A nanobody against a DUF2267 protein from Halostagnicola

The target was a DUF2267 domain-containing protein from Halostagnicola: MERDEFYQTVEQRAELADREDAVDATRAVVRTLGEQLETDDAQRLHGELPEGIGDELTEGSDDERLSGEEFNQRIEKRATRVDTGDAETVAVAVVTTLLEHVDETERERLLERLEAFGYDELLEDIEAIDAG

The binder began as this nanobody: EVQLVESGGGLVQAGESLRLSCAASGSDLLIIFMGWYRQPPGKQREGVAAILINGETLYAESVKGRFAISKANAKNTVYLQMNSLRPEDTAVYYCKVLLLFNPYWGQGTQVTVSS

The two are predicted to dock like this:
């Protein structure tokens, strides 16, 4: 019942109305997260996640680079039960729960992958300074 | 949802030091990036320093060796130690965090370095 515990944790963290909302939110967030991962990264994480949840991660893997706004918009469009105003909240709840389910090595790799996005933005801002 | 509170700015003379802090508060904080930016008078906002989850740091070339970024994870707080300040460091300093992929900015704190 590891999958049920995953959904229960998401439900509690995001203060969702019921289990069906948590399943819908989890699917939308995990699919969108997977699209930002390289295939190898998604496959390794799949092996550590409950069946069904891991499948959503790998089905969409495409190594895309989304802004935070684009990330939230995809979640909003994919979620059928979660209102558009909650995308950030459900995304944080789901990703936090996912990070708890993977071992330390994969957790660190995922965190480094996620933060590289902000790091690249900073580097671009620093390079813009040199032009002046 | 996250709120950022910056502090530590002020007026100093060239060669002196200041320490900025930025405290993040809110529920369910998954902060994956913390950094400092600044906006000099009449110029665009520019990146200054960032600290990664694993503790690695990045600095703009103009501040390398003079500024040091650090964090206190238990307090969700990032610090910028600014040593050997120069008049060109005069700016409004902003902290930025990413809550997952969502950027949040502090209100800004003024740093003025007189010659």
């Amino acid at each position: 019942m590891e999958r049920d515990e995953f959904y229960q944790t998401v439900e509690q963290r995001a203060e969702l109305a019921d289990r069906e909302d948590a399943v819908d939110a989890t699917r939308a967030v995990v699919r969108t997260l997977g699209e930002q991962l390289e295939t190898d990264d998604a496959q390794r994480l799949h092996g550590e996640l409950p069946e069904g949840i891991g499948d959503e991660l790998t089905e969409g893997s495409d190594d895309e680079r989304l802004s935070g706004e684009e990330f939230n918009q995809r979640i909003e469009k994919r979620a059928t039960r979660v209102d558009t105003g909650d995308a950030e909240t459900v995304a944080v709840a789901v990703v936090t729960t996912l990070l708890e389910h993977v071992d330390e090595t994969e957790r660190e790799r995922l965190l480094e992958r996620l933060e590289a996005f902000g790091y690249d933005e900073l580097l671009e801002d620093i390079e813009a300074i040199d032009a002046g | 949802e996250v709120q950022l509170v910056e502090s530590g700015g002020g007026l100093v003379q060239a060669g002196e030091s200041l320490r900025l802090s930025c405290a993040a508060s809110g529920s369910d904080l998954l902060i994956i990036f913390m950094g400092w930016y600044r906006q000099p008078p009449g110029k665009q906002r520019e990146g200054v320093a960032a600290i990664l989850i694993n503790g690695e740091t990045l600095y703009a070339e103009s501040v390398k060796g003079r500024f040091a970024i650090s964090k206190a994870n238990a307090k969700n707080t990032v610090y910028l130690q600014m040593n050997s300040l120069r008049p060109e460091d005069t700016a409004v300093y902003y902290c930025k965090v990413l809550l997952l992929f969502n950027p949040y900015w502090g209100q800004g704190t003024q740093v003025t370095v007189s010659s």

The site was largely helical. The nanobody's CDR3 loop lay against the target's hydrophobic Phe71, Ala91, Val95, Leu114 and Phe117, with hydrogen bonds to Asn72 and Glu88. CDR2 met Leu111, Glu115 and Tyr119, CDR1 reached Val95 and Leu122, and the framework touched Asp125. Numbering runs sequentially along each chain, not by an antibody scheme. None of these binders was made or tested; structures and outcomes alike are predictions.

The first design swapped binder leucine 52 to phenylalanine and phenylalanine 101 to tyrosine. Predicted affinity was about unchanged, so the start remained the running best. In CDR2, Phe52 kept target Tyr119 and traded Glu115 for Gly118 and Leu122. In CDR3, Tyr101 lost Gly68 but stayed against Phe71, Leu114 and Phe117. Together, the larger side chains seemed to fit without adding much.

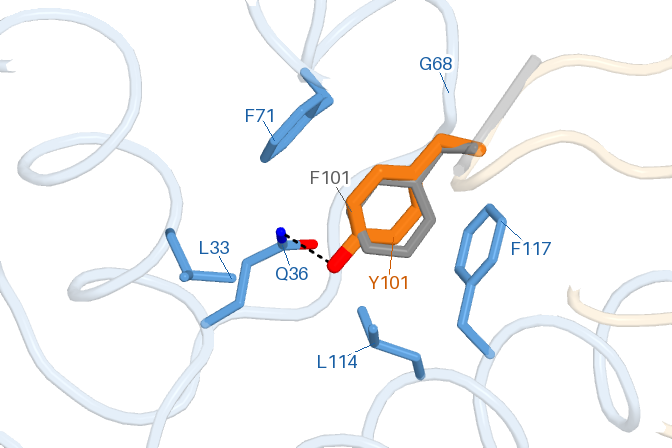
Phenylalanine 101 to tyrosine, with the old side chain gray, the new one orange, and target residues including Phe71, Leu114 and Phe117 blue. Each close-up shows one of several predicted models, with close polar atoms joined by dashes; the discussion ignores those that don't recur across predictions.

Next came leucine 98 to arginine, in CDR3. Predicted affinity decreased sharply, and the swap was dropped. Leu98 had only grazed target Gly118, and the arginine design could not be placed reliably, so the contacts left the loss unexplained.

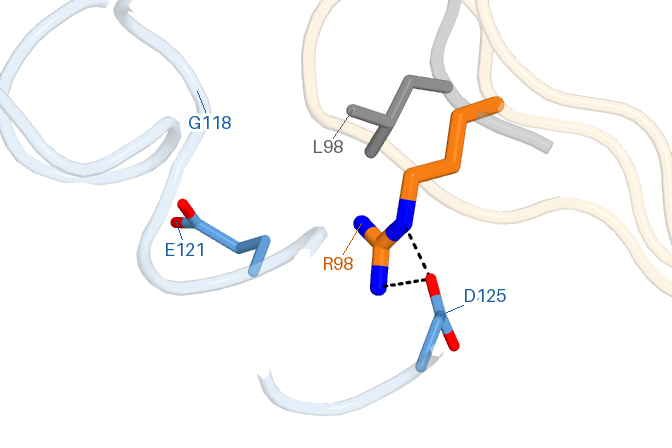
Leucine 98 to arginine, with target Gly118, Glu121 and Asp125.

Swapping leucine 30 to isoleucine, in CDR1, decreased predicted affinity. Leu30 had rested on target Val95, and Ile30 also reached Thr96 and Leu99. But the binder shifted, parting its Ile32 from target Leu114 and its Leu52 from Tyr119. Branching nearer the backbone may have disturbed the wider fit, and leucine stayed.

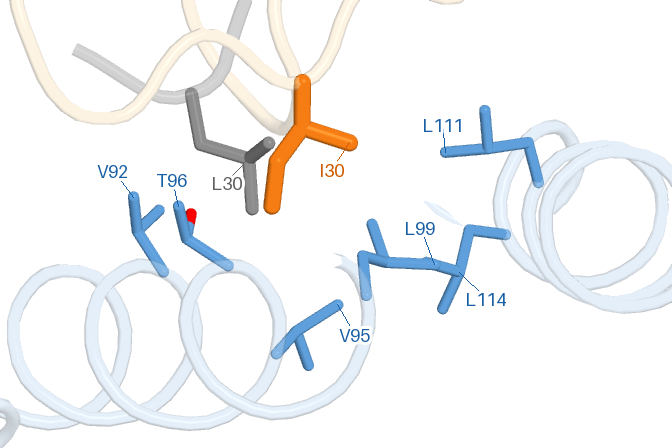
Leucine 30 to isoleucine, with target Val95, Thr96 and Leu99.

With tyrosine 104 to histidine, in CDR3, predicted affinity held about level. The smaller ring no longer leaned on target Glu88 but still hydrogen-bonded to it, while binder Leu99 and Asn102 gained contacts with that glutamate. These changes may have balanced out, and the swap was not kept.

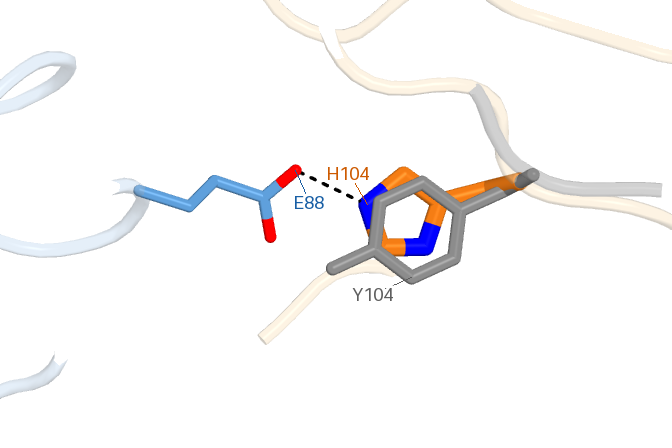
Tyrosine 104 to histidine, with target Glu88.

Another design paired isoleucine 32 to tryptophan, in CDR1, with isoleucine 53 to tyrosine, in CDR2. Predicted affinity decreased, and both were discarded. Ile32 had touched target Leu114, and Ile53 had met Leu111 and Glu115. The aromatic rings may have been too bulky, but no trustworthy arrangement emerged, and neither swap could be blamed alone.

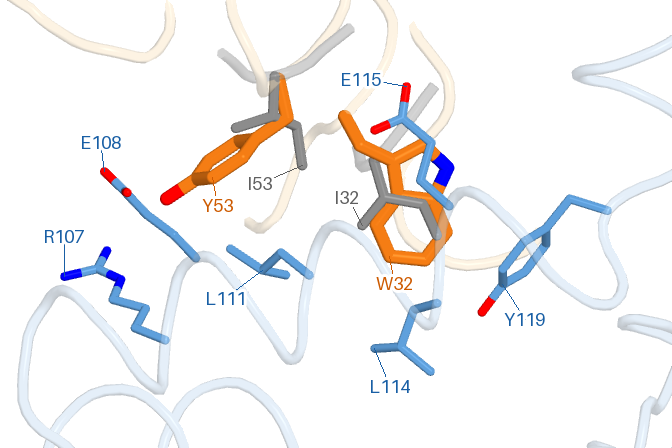
Isoleucine 32 to tryptophan and isoleucine 53 to tyrosine, with target Leu111, Leu114 and Glu115.

Leucine 100 to phenylalanine, in CDR3, brought a decrease in predicted affinity. The ring kept leucine's contacts with target Ala91, Val95 and Leu114 and added Phe71. However, the binder moved, again pulling its Ile32 off Leu114 and its Leu52 off Tyr119. Leucine probably filled this space well already, and the start remained the running best.

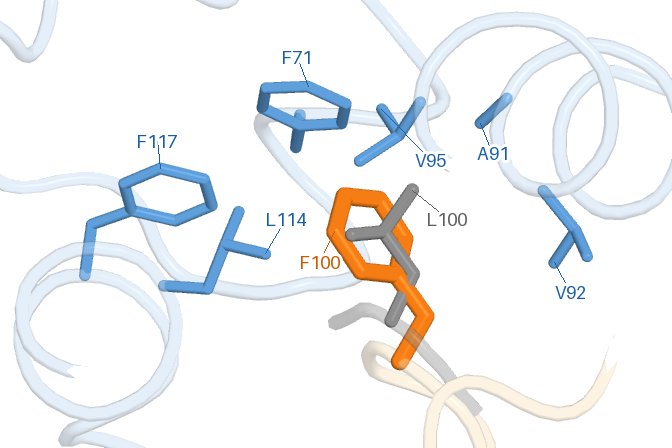
Leucine 100 to phenylalanine, with target Phe71, Ala91, Val95 and Leu114.

Then came asparagine 54 to leucine, in CDR2. Predicted affinity increased greatly, making this the running best. Asn54 had only brushed target Glu112 and Glu115. Leu54 lay against both and against Leu111, with a backbone hydrogen bond to Glu115. Glutamate has a nonpolar stem beneath its charged tip, so this acidic patch plausibly offered leucine a good surface to cover.

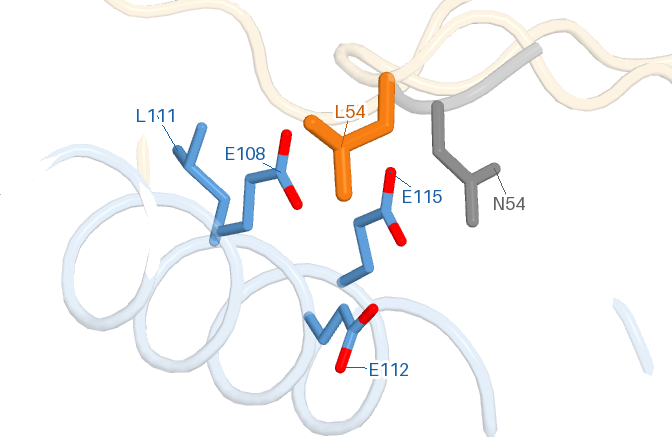
Asparagine 54 to leucine, with target Leu111, Glu112 and Glu115.

On that background, leucine 58 to isoleucine, in CDR2, made little difference to predicted affinity and was not retained. Ile58 kept target Tyr119 but lost Leu123, and binder Ile53 lost its backbone hydrogen bond to Glu115. Apparently those contacts were dispensable here.

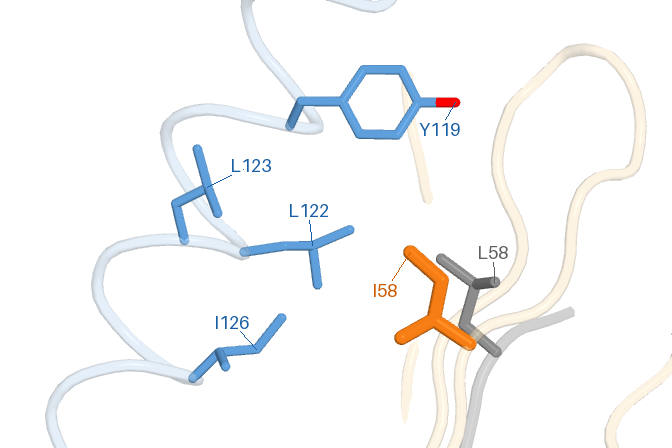
Leucine 58 to isoleucine, with target Tyr119 and Leu123.

Swapping asparagine 102 to threonine, in CDR3, left predicted affinity much as it was. Both side chains hydrogen-bonded to target Asn72 and Glu88, suggesting that either small polar residue could serve. The running best kept asparagine.

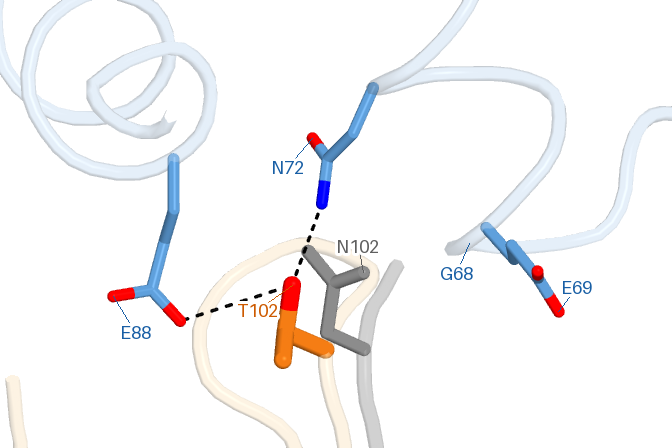
Asparagine 102 to threonine, with target Asn72 and Glu88.

Phenylalanine 33 to isoleucine, in CDR1, increased predicted affinity and joined Leu54 in the running best. Phe33 had rested on target Leu122, whereas Ile33 met Gly118. Elsewhere, binder Glu61 was no longer near the like-charged target Asp130, and binder Lys96 lost its salt bridge to Glu121. A more compact side chain or reduced repulsion may have helped, though these mixed changes gave no clear explanation.

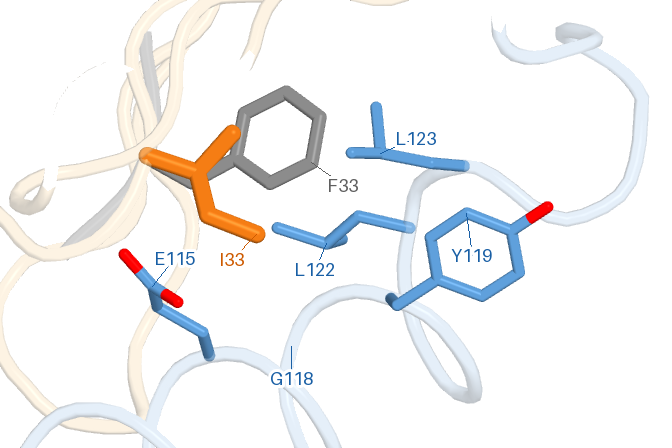
Phenylalanine 33 to isoleucine, with target Gly118, Tyr119 and Leu122.

Binder leucine 98 to arginine then returned, now alongside Ile33 and Leu54. Predicted affinity was essentially unchanged, and the running best stood. Here Leu98 had contacted target Gly118 and Leu122, while Arg98 lay against Phe117 and hydrogen-bonded to the backbone of Leu114 and Phe117. Lost packing by binder Leu99, Phe101 and Tyr104 may have offset those bonds. Given its earlier steep cost, the swap's effect evidently depended on the surrounding sequence.

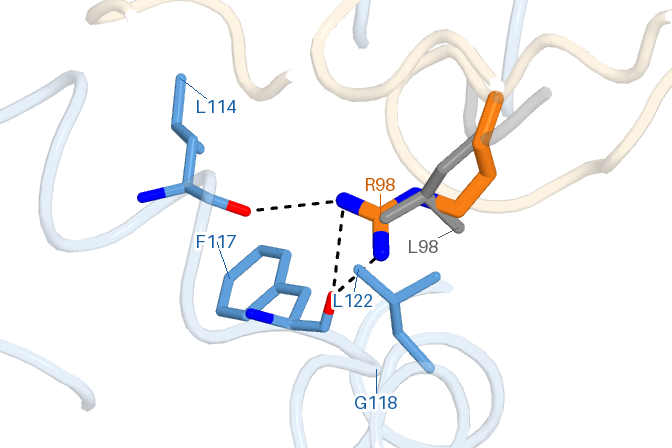
Leucine 98 to arginine, with target Leu114, Phe117, Gly118 and Leu122.

The next design combined leucine 98 to arginine with leucine 99 to valine, both in CDR3. Predicted affinity increased, and the pair entered the running best. Arg98 made the same bonds to the target backbone. Leu99 had pressed on target Glu88 and Val92, while Val99 scarcely reached Val92, and this time binder Phe101 and Tyr104 kept their packing. Since arginine alone had been neutral, valine made the difference in its company, perhaps by giving the loop room to settle. Valine was not tried alone.

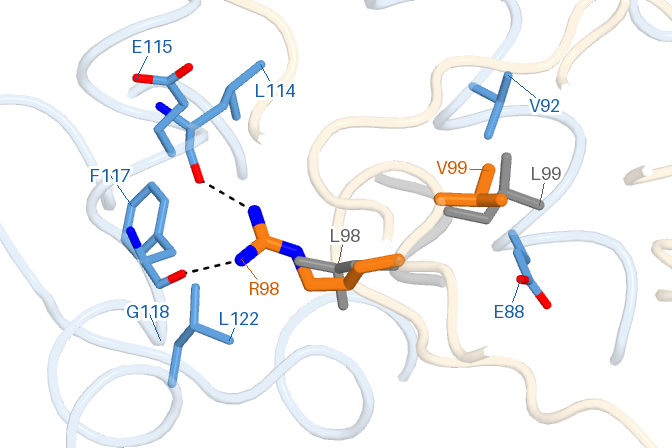
Leucine 98 to arginine and leucine 99 to valine, with target Glu88, Val92, Leu114 and Phe117.

After a swap of phenylalanine 101 to leucine, in CDR3, predicted affinity stayed about the same. Leu101 lost target Leu114 but held Gly68, Phe71 and Phe117, so an aromatic ring did not seem essential. Phenylalanine remained in the running best.

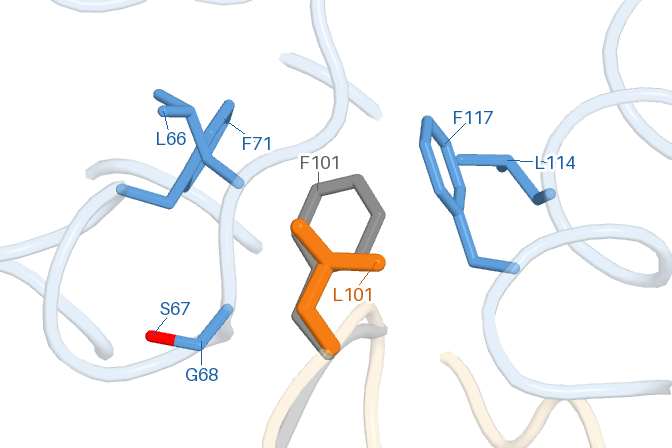
Phenylalanine 101 to leucine, with target Gly68, Phe71, Leu114 and Phe117.

Alanine 50 to isoleucine, in CDR2, came together with phenylalanine 101 to isoleucine. The pair decreased predicted affinity and was set aside. Ile50 touched target Ile129 instead of Leu122, which binder Leu58 also lost. Ile101 gave up Leu114 and kept the partners that leucine had kept. That hinted at crowding around position 50, although the two effects were not separated.

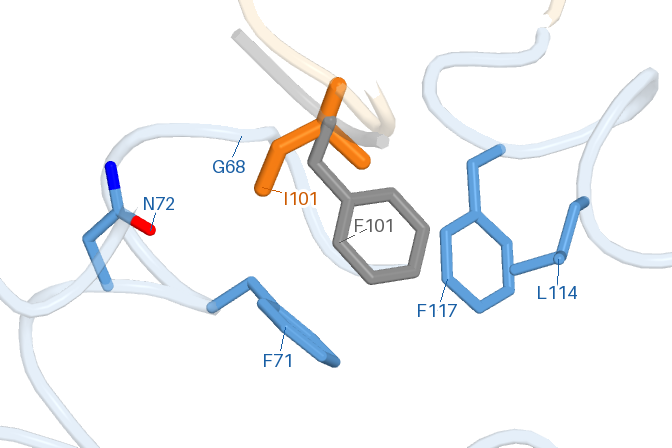
Phenylalanine 101 to isoleucine, with target Gly68, Phe71, Leu114 and Phe117.

With binder alanine 50 to glutamate, predicted affinity decreased, so alanine stayed. Glu50 still touched target Leu122, but hydrogen bonds from binder Gly47 to target Asp125 and from binder Glu56 to target Tyr119 disappeared. A longer, negative side chain probably fitted poorly beside hydrophobic Leu122 and acidic Asp125.

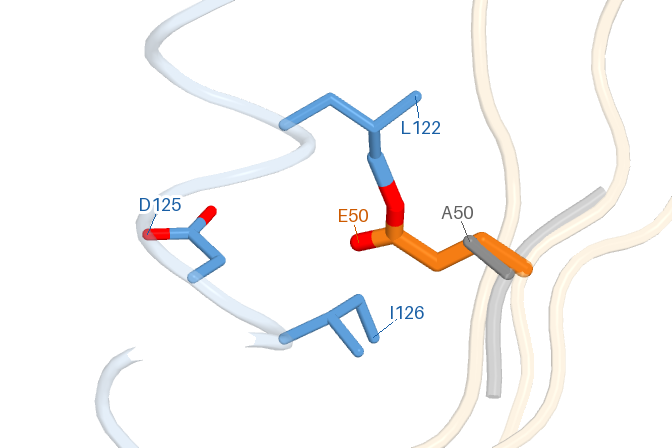
Alanine 50 to glutamate, with target Leu122, Asp125 and Ile126.

The best design overall carried Ile33, Leu54, Arg98 and Val99, with a confidently modelled interface and predicted affinity far above the start: EVQLVESGGGLVQAGESLRLSCAASGSDLLIIIMGWYRQPPGKQREGVAAILILGETLYAESVKGRFAISKANAKNTVYLQMNSLRPEDTAVYYCKVRVLFNPYWGQGTQVTVSS

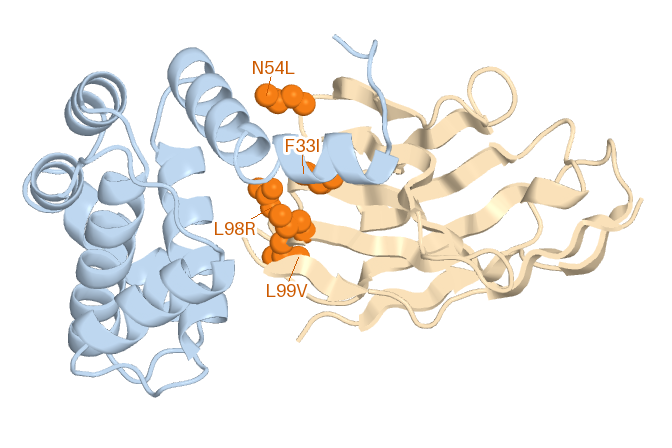
The final complex, with the target pale blue, the binder pale orange, and side chains that differ from the start as orange spheres.

So what did this target want? The predictions favored hydrophobic side chains of moderate size. The clearest gain came from binder Leu54, against target Leu111, Glu112 and Glu115. Binder Leu100 covered Ala91, Val92, Val95 and Leu114, while phenylalanine or leucine at 101 suited Phe71 and Phe117. Isoleucine at 33 and a small alanine at 50 both ended up against target Leu122.

They also favored keeping polar partners around that core: asparagine or threonine at binder 102 for target Asn72, and tyrosine or histidine at 104 for Glu88. Arginine at 98 reached the target backbone, but came with a gain only when Val99 accompanied it, on the background of Ile33 and Leu54.

The predictions argued against glutamate at binder 50, isoleucines at both 50 and 101, isoleucine at 30, phenylalanine at 100, and large aromatics at 32 and 53 together. Extra local contacts did not pay when they shifted the rest of the nanobody.